# Mutating a nanobody against UPF0235 protein CU100_00970

The target is UPF0235 protein CU100_00970 from Phyllobacterium.

Target sequence: MALWFREELDGIILFVRLTPRSAKDAIKGIKAAESGRYHLQVRVRAVPEDGKANLALVRLLSKWLDVAVRDMTIVSGATSRLKHIKISGDAEELALKLAALAPPET

Starting nanobody, numbered sequentially rather than by an antibody scheme: QVQLQESGGGLVQAGGSLRLSCAASGSISSIWLMGWYRQAPGKEREFVAAILRSGRTYYADSVKGRFTISRDNAKNTVYLQMNSLKPEDTAVYYCAVGTRNDYIFSYWGQGTQVTVSS

Co-folded model of the target and the binder:
């Protein structure tokens, strides 16, 4: 079953593929990887040095989801393009937000 | 595998009301997520409302307080009660459903036209 995030007791874990050094900061869509897991495709202008791309990612997601930066933590993949991001809050509310905002498949 | 049948669209005057229905049928034993999207001419498809099997709901800001989503789990049917309709609500309304635990709208209806005249 394809799932681009996981519910937890106090929030969700979002699965992201980050592309740094892009022309624009953008949420591009949801794609299946070869493993069958889905990832939100995100592009940022920031370079992948000194945590700059990670900070840009969290700020972009904060704006997109209307969730405070302090409620987001990269819990896996700090130095990888494949990241797991913990978003703290009501898990069902966050899951519905994600479903509602998800770009359609192209 | 899953067929969606939308109904209830039509022409209505501004300030009026309309109720959309969408029945899901096929080889799915349960449907986790149901919702409505709409698309006006020249615009991208936009989210309207969603409802979980639990009854938890989420609405786009543009429809909060005017539209109410509901579902009948026994009939696998989702409804959209649209009140205080405005000309900007004119669009093709699409029913969408997702399977258990994926929070992805995997099946889409063919759409029903809603036209709100001033």
């Amino acid at each position: 079953m394809a799932l681009w995030f996981r519910e937890e007791l106090d929030g969700i874990i979002l699965f992201v593929r980050l592309t740094p050094r892009s022309a624009k900061d953008a949420i591009k869509g949801i794609k299946a990887a070869e493993s069958g897991r889905y990832h939100l495709q995100v592009r940022v202008r920031a370079v992948p040095e000194d945590g700059k791309a990670n900070l840009a990612l969290v700020r972009l997601l904060s704006k997109w989801l209307d969730v405070a930066v302090r409620d987001m933590t990269i819990v896996s993949g700090a130095t990888s393009r494949l990241k797991h991001i913990k978003i703290s809050g009501d898990a069902e509310e966050l899951a519905l937000k994600l479903a509602a905002l998800a770009p359609p498949e192209t | 595998q899953v067929q969606l049948q939308e109904s209830g669209g039509g022409l209505v005057q501004a300030g009026g009301s309309l109720r959309l229905s969408c029945a899901a049928s096929g080889s799915i034993s349960s449907i986790w997520l149901m919702g409505w999207y709409r698309q006006a001419p020249g615009k991208e498809r936009e989210f309207v409302a969603a409802i979980l099997r639990s009854g938890r709901t989420y609405y786009a800001d543009s429809v909060k307080g005017r539209f109410t989503i509901s579902r009948d789990n026994a009939k696998n049917t989702v409804y959209l009660q649209m009140n205080s309709l405005k000309p900007e609500d004119t669009a093709v309304y699409y029913c969408a459903v997702g399977t258990r635990n994926d929070y992805i709208f995997s099946y889409w209806g063919q759409g029903t036209q809603v036209t709100v005249s001033s």

Every structure and binding outcome here comes from computation, not from experiment.

Round 1. Mutating the nanobody's arginine 56 to lysine, in CDR2, is predicted to improve binding. The arginine forms salt bridges with target Asp90 and Glu92; lysine keeps the Asp90 bridge and rests against Glu92 and Leu96 on the adjoining helix. Binder Ile104 also picks up target Leu3. These contacts do not clearly explain the gain, but Lys56 is carried forward.

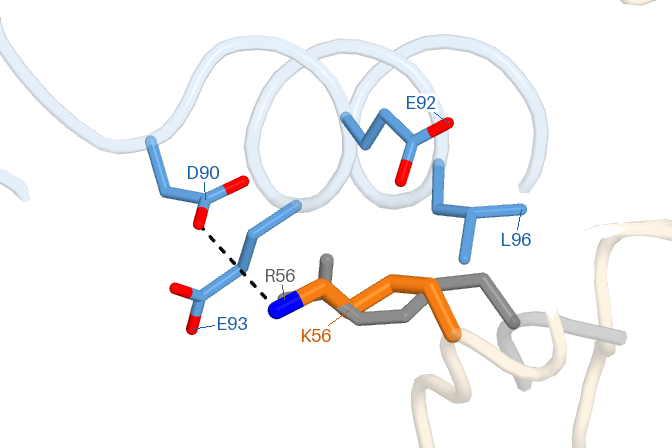
Arginine 56 to lysine, with the old side chain gray, the new one orange, and target Asp90, Glu92, Glu93 and Leu96 blue. Only one of the repeated predictions is pictured each time, with dashes for its possible hydrogen bonds; the text follows the consensus of the predictions, so the two can differ.

Round 2. With serine 54 to alanine and lysine 56 to threonine, predicted binding is much weaker than for the running best. Alanine cannot make the serine's hydrogen bond to target Glu92. Threonine supplies its own bond to that glutamate but gives up the salt bridge with target Asp90. Either loss could matter.

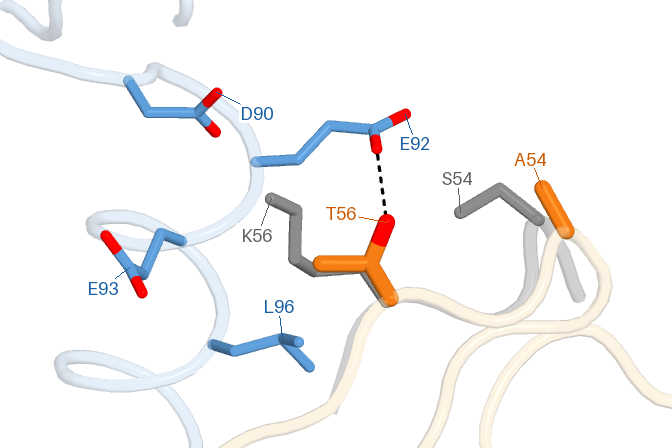
Serine 54 to alanine and lysine 56 to threonine, beside target Asp90, Glu92 and Leu96.

Round 3. Leucine 52 to glutamine, aspartate 102 to tyrosine and phenylalanine 105 to glutamine together come out far behind in the prediction. Binder Leu52 normally lies against target Glu92 and Leu96, while the two CDR3 residues only graze the target's N-terminus and Ala99, respectively. The variant cannot be placed reliably, so there are no new contacts to interpret.

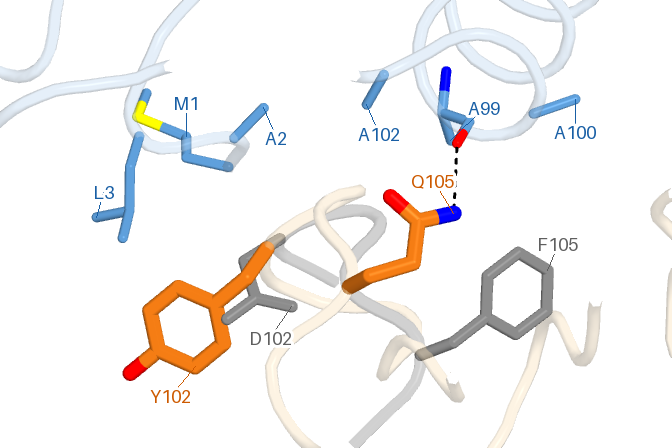
Aspartate 102 to tyrosine and phenylalanine 105 to glutamine, with target Met1, Ala2, Leu3 and Ala99.

Round 4. Combining leucine 52 to tyrosine, asparagine 101 to glutamate and aspartate 102 to serine is expected to reduce affinity sharply. Tyrosine keeps the leucine's contacts and hydrogen-bonds to target Glu7. The backbone pairing of residue 101 moves from target Met1 to Leu3, and the serine adds a backbone hydrogen bond with target Trp4. Binder Tyr103, however, loses packing against target Glu7 and Ala99, which may offset the new bonds.

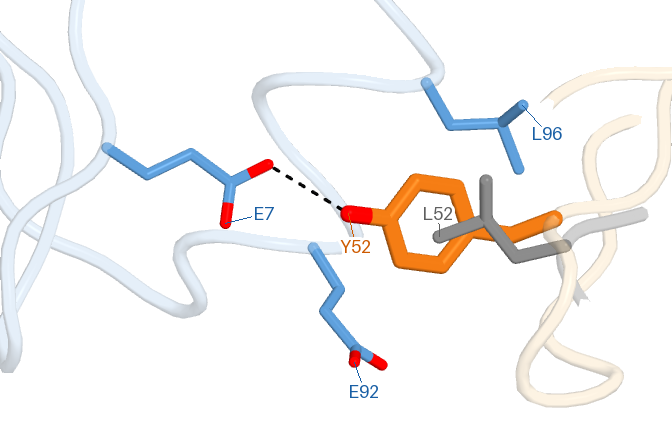
Leucine 52 to tyrosine, near target Glu7, Glu92 and Leu96.

Round 5. Alanine 50 to isoleucine, tyrosine 58 to arginine and tyrosine 103 to methionine make the modelled interaction much weaker. Isoleucine gains packing against target Leu96 and Ala99. Arginine pairs with target Glu93 but leaves Ala100 and sits near the like-charged Lys97, while methionine lacks Tyr103's hydrogen bond to target Glu7. Repulsion and the missing bond are both plausible costs.

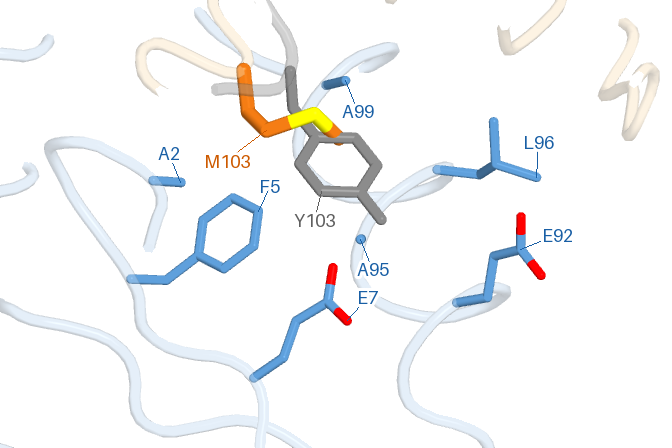
Tyrosine 103 to methionine, among target Ala2, Phe5, Glu7, Ala95 and Ala99.

Round 6. On its own, leucine 52 to threonine is predicted to impair binding. Threonine still touches target Leu96 but trades packing against Glu92 for a hydrogen bond, and binder Tyr103 comes away from target Ala99. A polar bond, which must compete with water, is probably a poor exchange for the leucine's fit.

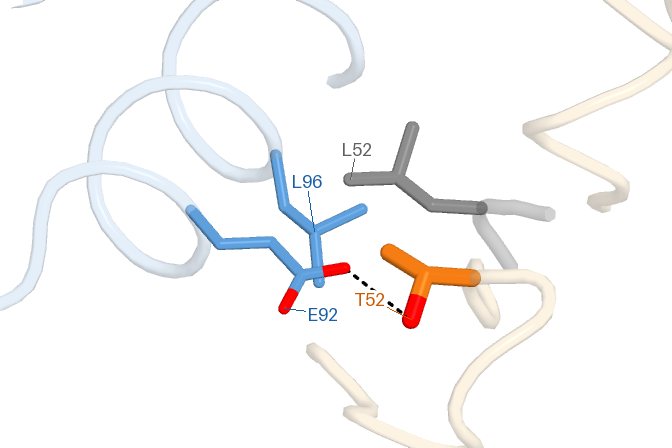
Leucine 52 to threonine, against target Glu92 and Leu96.

Round 7. CDR3 takes asparagine 101 to aspartate, aspartate 102 to serine and isoleucine 104 to arginine, and predicted binding is much stronger. Residue 101 switches its backbone pairing from target Met1 to Ala2, and residue 102, previously a glancing contact, makes a backbone hydrogen bond with target Trp4. Where isoleucine touches target Leu3, the longer arginine reaches Ile30 and Glu105 and hydrogen-bonds to the backbone of Pro103. The pose shifts: binder Trp32 replaces Tyr103 on target Ala95 and Ala99, and binder Leu33 also meets Ala99. Recruiting CDR1 and the target's C-terminal tail may explain the gain, though no single mutation can be credited. All three enter the running best.

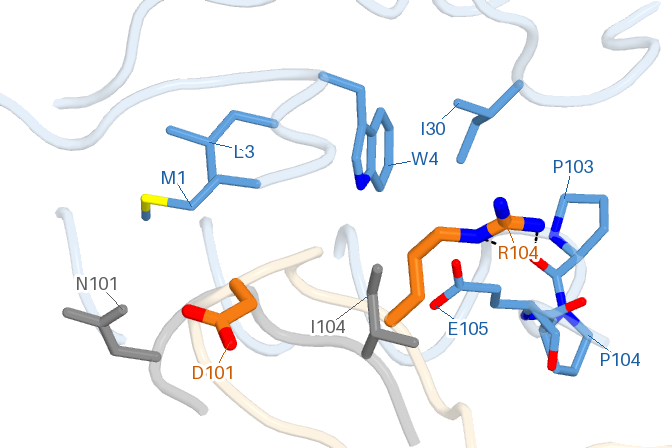
Isoleucine 104 to arginine and asparagine 101 to aspartate, with target Met1, Leu3, Ile30, Pro103 and Glu105.

Round 8. Tyrosine 58 to tryptophan, aspartate 101 to tyrosine and serine 106 to glycine are predicted to impair binding severely. In the running best, Tyr58 covers target Leu96, Lys97, Ala100 and Leu101, Asp101 pairs with the backbone of target Ala2, and Ser106 hydrogen-bonds to target Glu105. Glycine has no hydroxyl to offer, but without a trustworthy model of this complex the cause stays open.

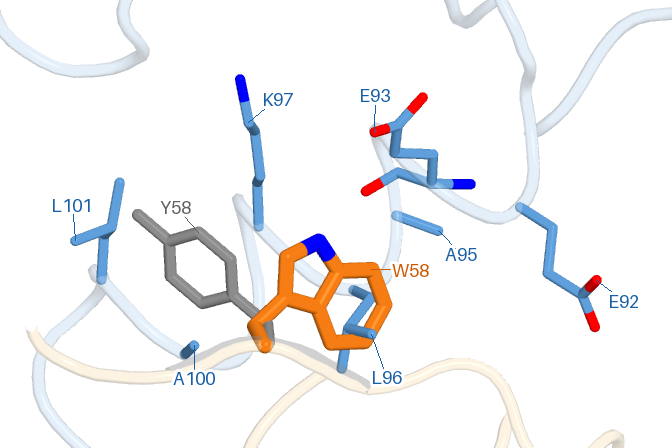
Tyrosine 58 to tryptophan, laid onto the earlier design's pose, beside target Leu96, Lys97, Ala100 and Leu101.

Round 9. Pairing leucine 52 to glutamine with arginine 104 to histidine comes out behind in the prediction. Glutamine hydrogen-bonds to target Glu92 but abandons Leu96. Histidine preserves the arginine's contacts and adds target Pro104, yet binder Trp32 and Leu33 lift off the helix. Reduced nonpolar contact along that helix is a likely cost.

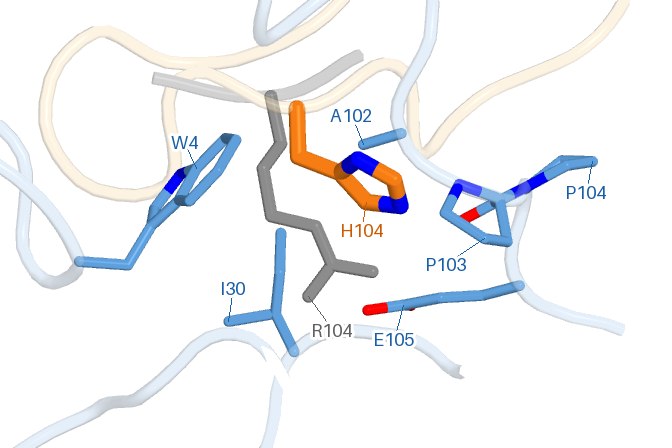
Arginine 104 to histidine, near target Ile30, Pro103, Pro104 and Glu105.

Round 10. Tyrosine 58 to leucine together with aspartate 101 to phenylalanine is expected to enhance affinity. The smaller leucine keeps target Leu96 and Lys97 and releases Ala100 and Leu101, which binder Phe105 and Phe47 respectively pick up. The new phenylalanine retains the backbone pairing with target Ala2 and adds packing against Met1. Better nonpolar fit at either site could be responsible, and both mutations are kept.

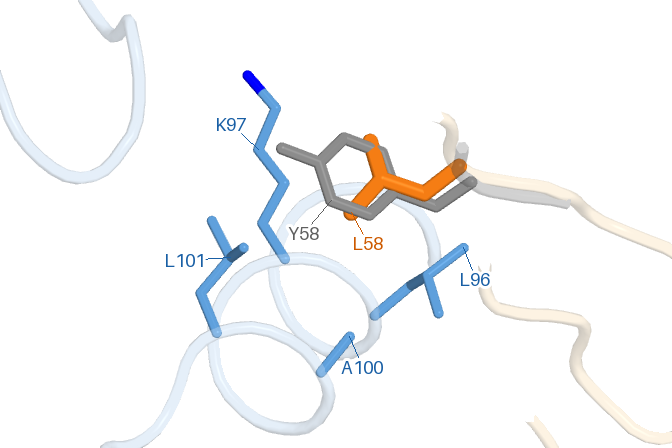
Tyrosine 58 to leucine, with target Leu96, Lys97, Ala100 and Leu101.

Round 11. After leucine 52 to asparagine, threonine 57 to valine and phenylalanine 105 to tryptophan, the modelled interaction gets much weaker. Residue 57 only brushes target Leu96 either way, and tryptophan stays on target Ala100, adding a hydrogen bond to its backbone. Asparagine bonds to target Glu92, but both it and binder Lys56 lose target Leu96. This echoes round 6 and points, by inference, to position 52.

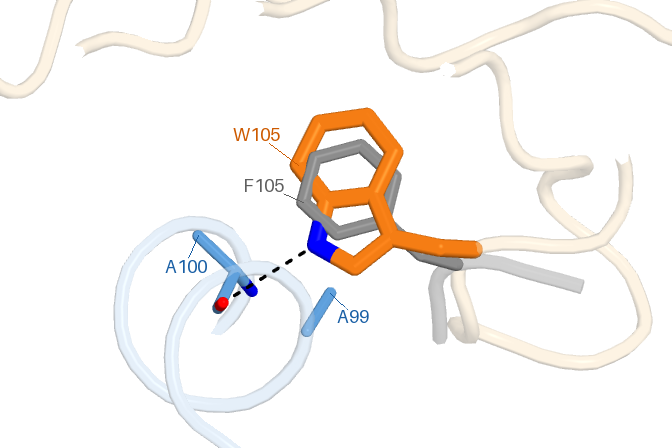
Phenylalanine 105 to tryptophan, beside target Ala99 and Ala100.

Round 12. Lysine 56 to arginine, arginine 100 to tryptophan and arginine 104 to phenylalanine are expected to reduce affinity greatly. Arg56 forms salt bridges with target Asp90 and Glu93, where the lysine by now offers only packing. CDR3, however, loses its bridges from Arg100 to target Glu7 and from Arg104 to target Glu105, and CDR1 leaves the helix. Tryptophan merely skims target Met1, while phenylalanine lies on Ile30 and Ala102, apparently too little to compensate.

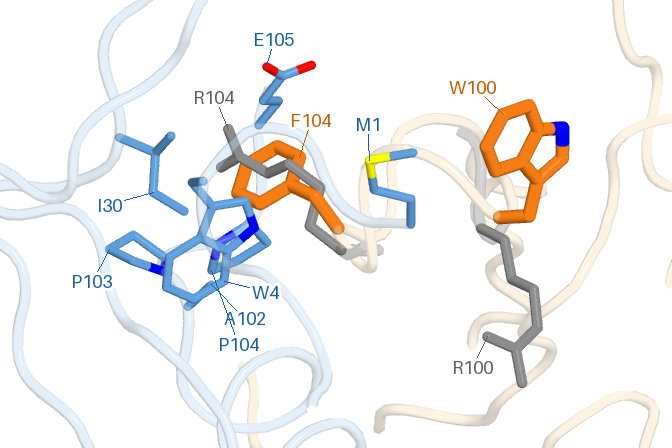
Arginine 100 to tryptophan and arginine 104 to phenylalanine, with target Met1, Ile30, Ala102 and Glu105.

Round 13. With leucine 52 to methionine, lysine 56 to valine and arginine 104 to isoleucine, predicted binding is far weaker. Methionine reproduces the leucine's contacts, and valine keeps only target Glu92. Isoleucine holds target Ile30 but cannot pair with Glu105, and binder Trp32 and Leu33 again disengage. Nonpolar contact alone seems insufficient at position 104 in this pose.

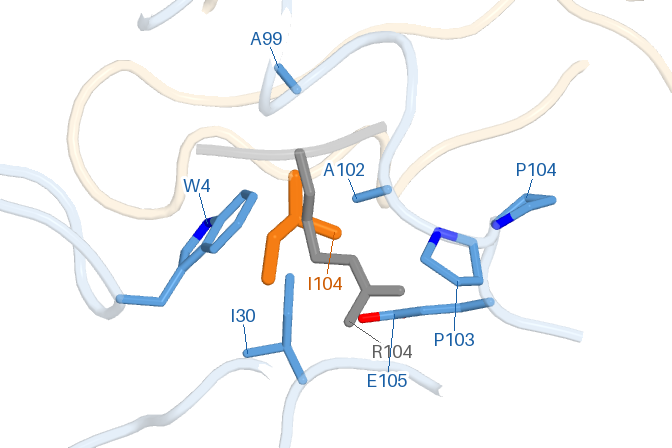
Arginine 104 to isoleucine, near target Trp4, Ile30 and Glu105.

Round 14. The variant carrying serine 54 to valine, arginine 100 to glycine and tyrosine 103 to phenylalanine falls far behind in the prediction. Valine forfeits the hydrogen bond to target Glu92. Target Glu7 loses both the arginine's salt bridge and the tyrosine's hydrogen bond, although the ring remains on target Phe5. Each mutation takes a partner from a carboxylate, a likely penalty that cannot be divided among them.

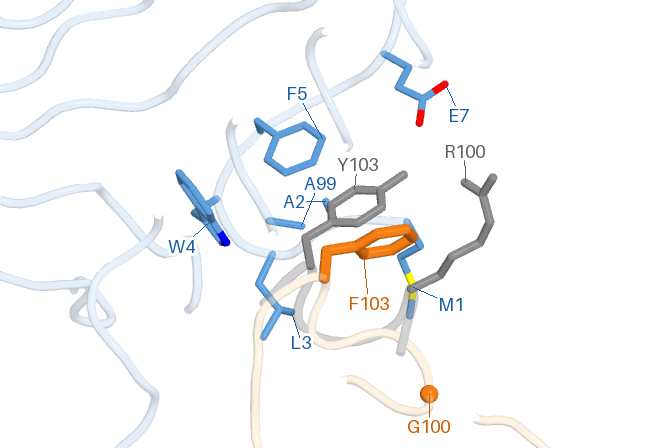
Tyrosine 103 to phenylalanine and arginine 100 to glycine, with target Met1, Ala2, Phe5 and Glu7.

Round 15. Lysine 56 to alanine leaves predicted binding about the same. The lysine lies along target Glu92, Glu93 and Leu96, whereas alanine hardly reaches the helix, so that packing seems to contribute little in the current pose. The running best keeps Lys56.

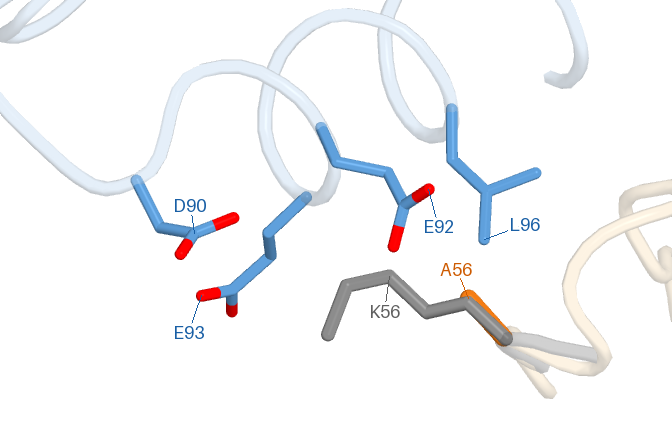
Lysine 56 to alanine, beside target Asp90, Glu92, Glu93 and Leu96.

Round 16. Leucine 33 to isoleucine and arginine 104 to proline are predicted to impair binding heavily. Residue 33 moves from target Ala99 to Leu96. Proline contacts target Trp4, Ile30 and Ala99 but loses the Glu105 salt bridge. Binder Phe101 lets go of the target's N-terminus and Tyr103 reaches the target's C-terminal tail, suggesting that CDR3 rearranges, perhaps around proline's constrained backbone.

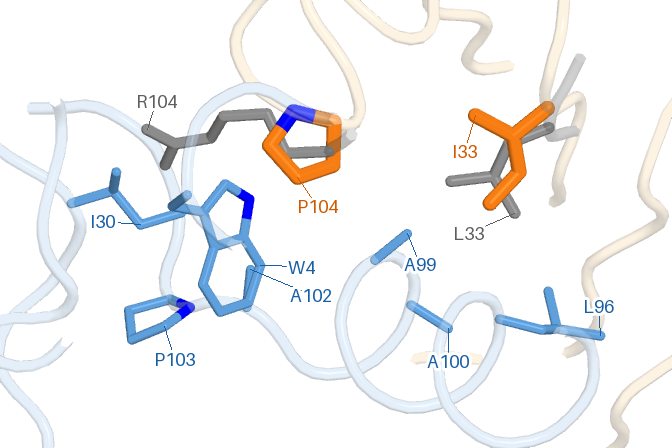
Arginine 104 to proline and leucine 33 to isoleucine, with target Trp4, Ile30, Leu96 and Ala99.

The best design overall comes from round 10, and its predicted binding is much stronger than that of the starting nanobody. It carries arginine 56 to lysine, tyrosine 58 to leucine, asparagine 101 to phenylalanine, aspartate 102 to serine and isoleucine 104 to arginine.

Final sequence: QVQLQESGGGLVQAGGSLRLSCAASGSISSIWLMGWYRQAPGKEREFVAAILRSGKTLYADSVKGRFTISRDNAKNTVYLQMNSLKPEDTAVYYCAVGTRFSYRFSYWGQGTQVTVSS

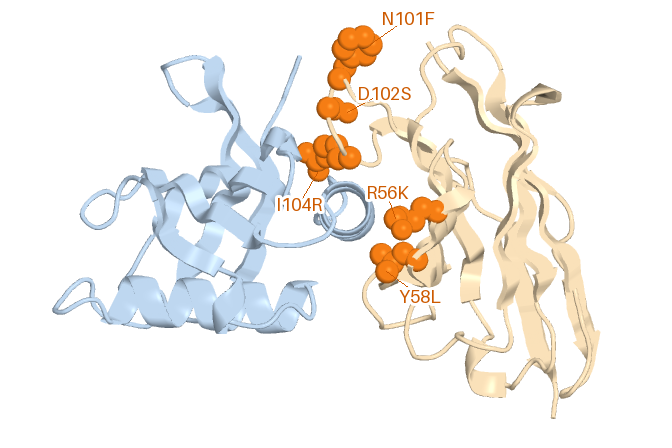
The final complex, with the target pale blue, the binder pale orange and side chains that differ from the start as orange spheres.

The predictions favor a binder that covers the target helix from Glu92 to Leu101 with mostly nonpolar side chains. Binder Trp32 and Leu33 cover the patch at target Ala95 and Ala99, Leu52 and Leu58 share target Leu96, and Phe47 and Phe105 meet target Ala100. Leucine is preferred at 52: every variant replacing it falls behind, although only threonine is tested alone. Nearby, binder Ser54 offers a hydroxyl to target Glu92, while position 56 tolerates alanine.

In CDR3, the predictions favor backbone hydrogen bonds between residues 101 to 103 and the target's N-terminal segment, with Phe101 against target Met1. They also favor partners for the flanking acids: Arg100 and Tyr103 for target Glu7, and Arg104 for target Glu105. Because these positions change only in combinations, their individual roles remain inferences. The changes to avoid, on this evidence, are trading helix packing for a polar bond at 52, replacing the CDR3 arginines with nonpolar residues, and stripping the hydroxyls that face the target's glutamates.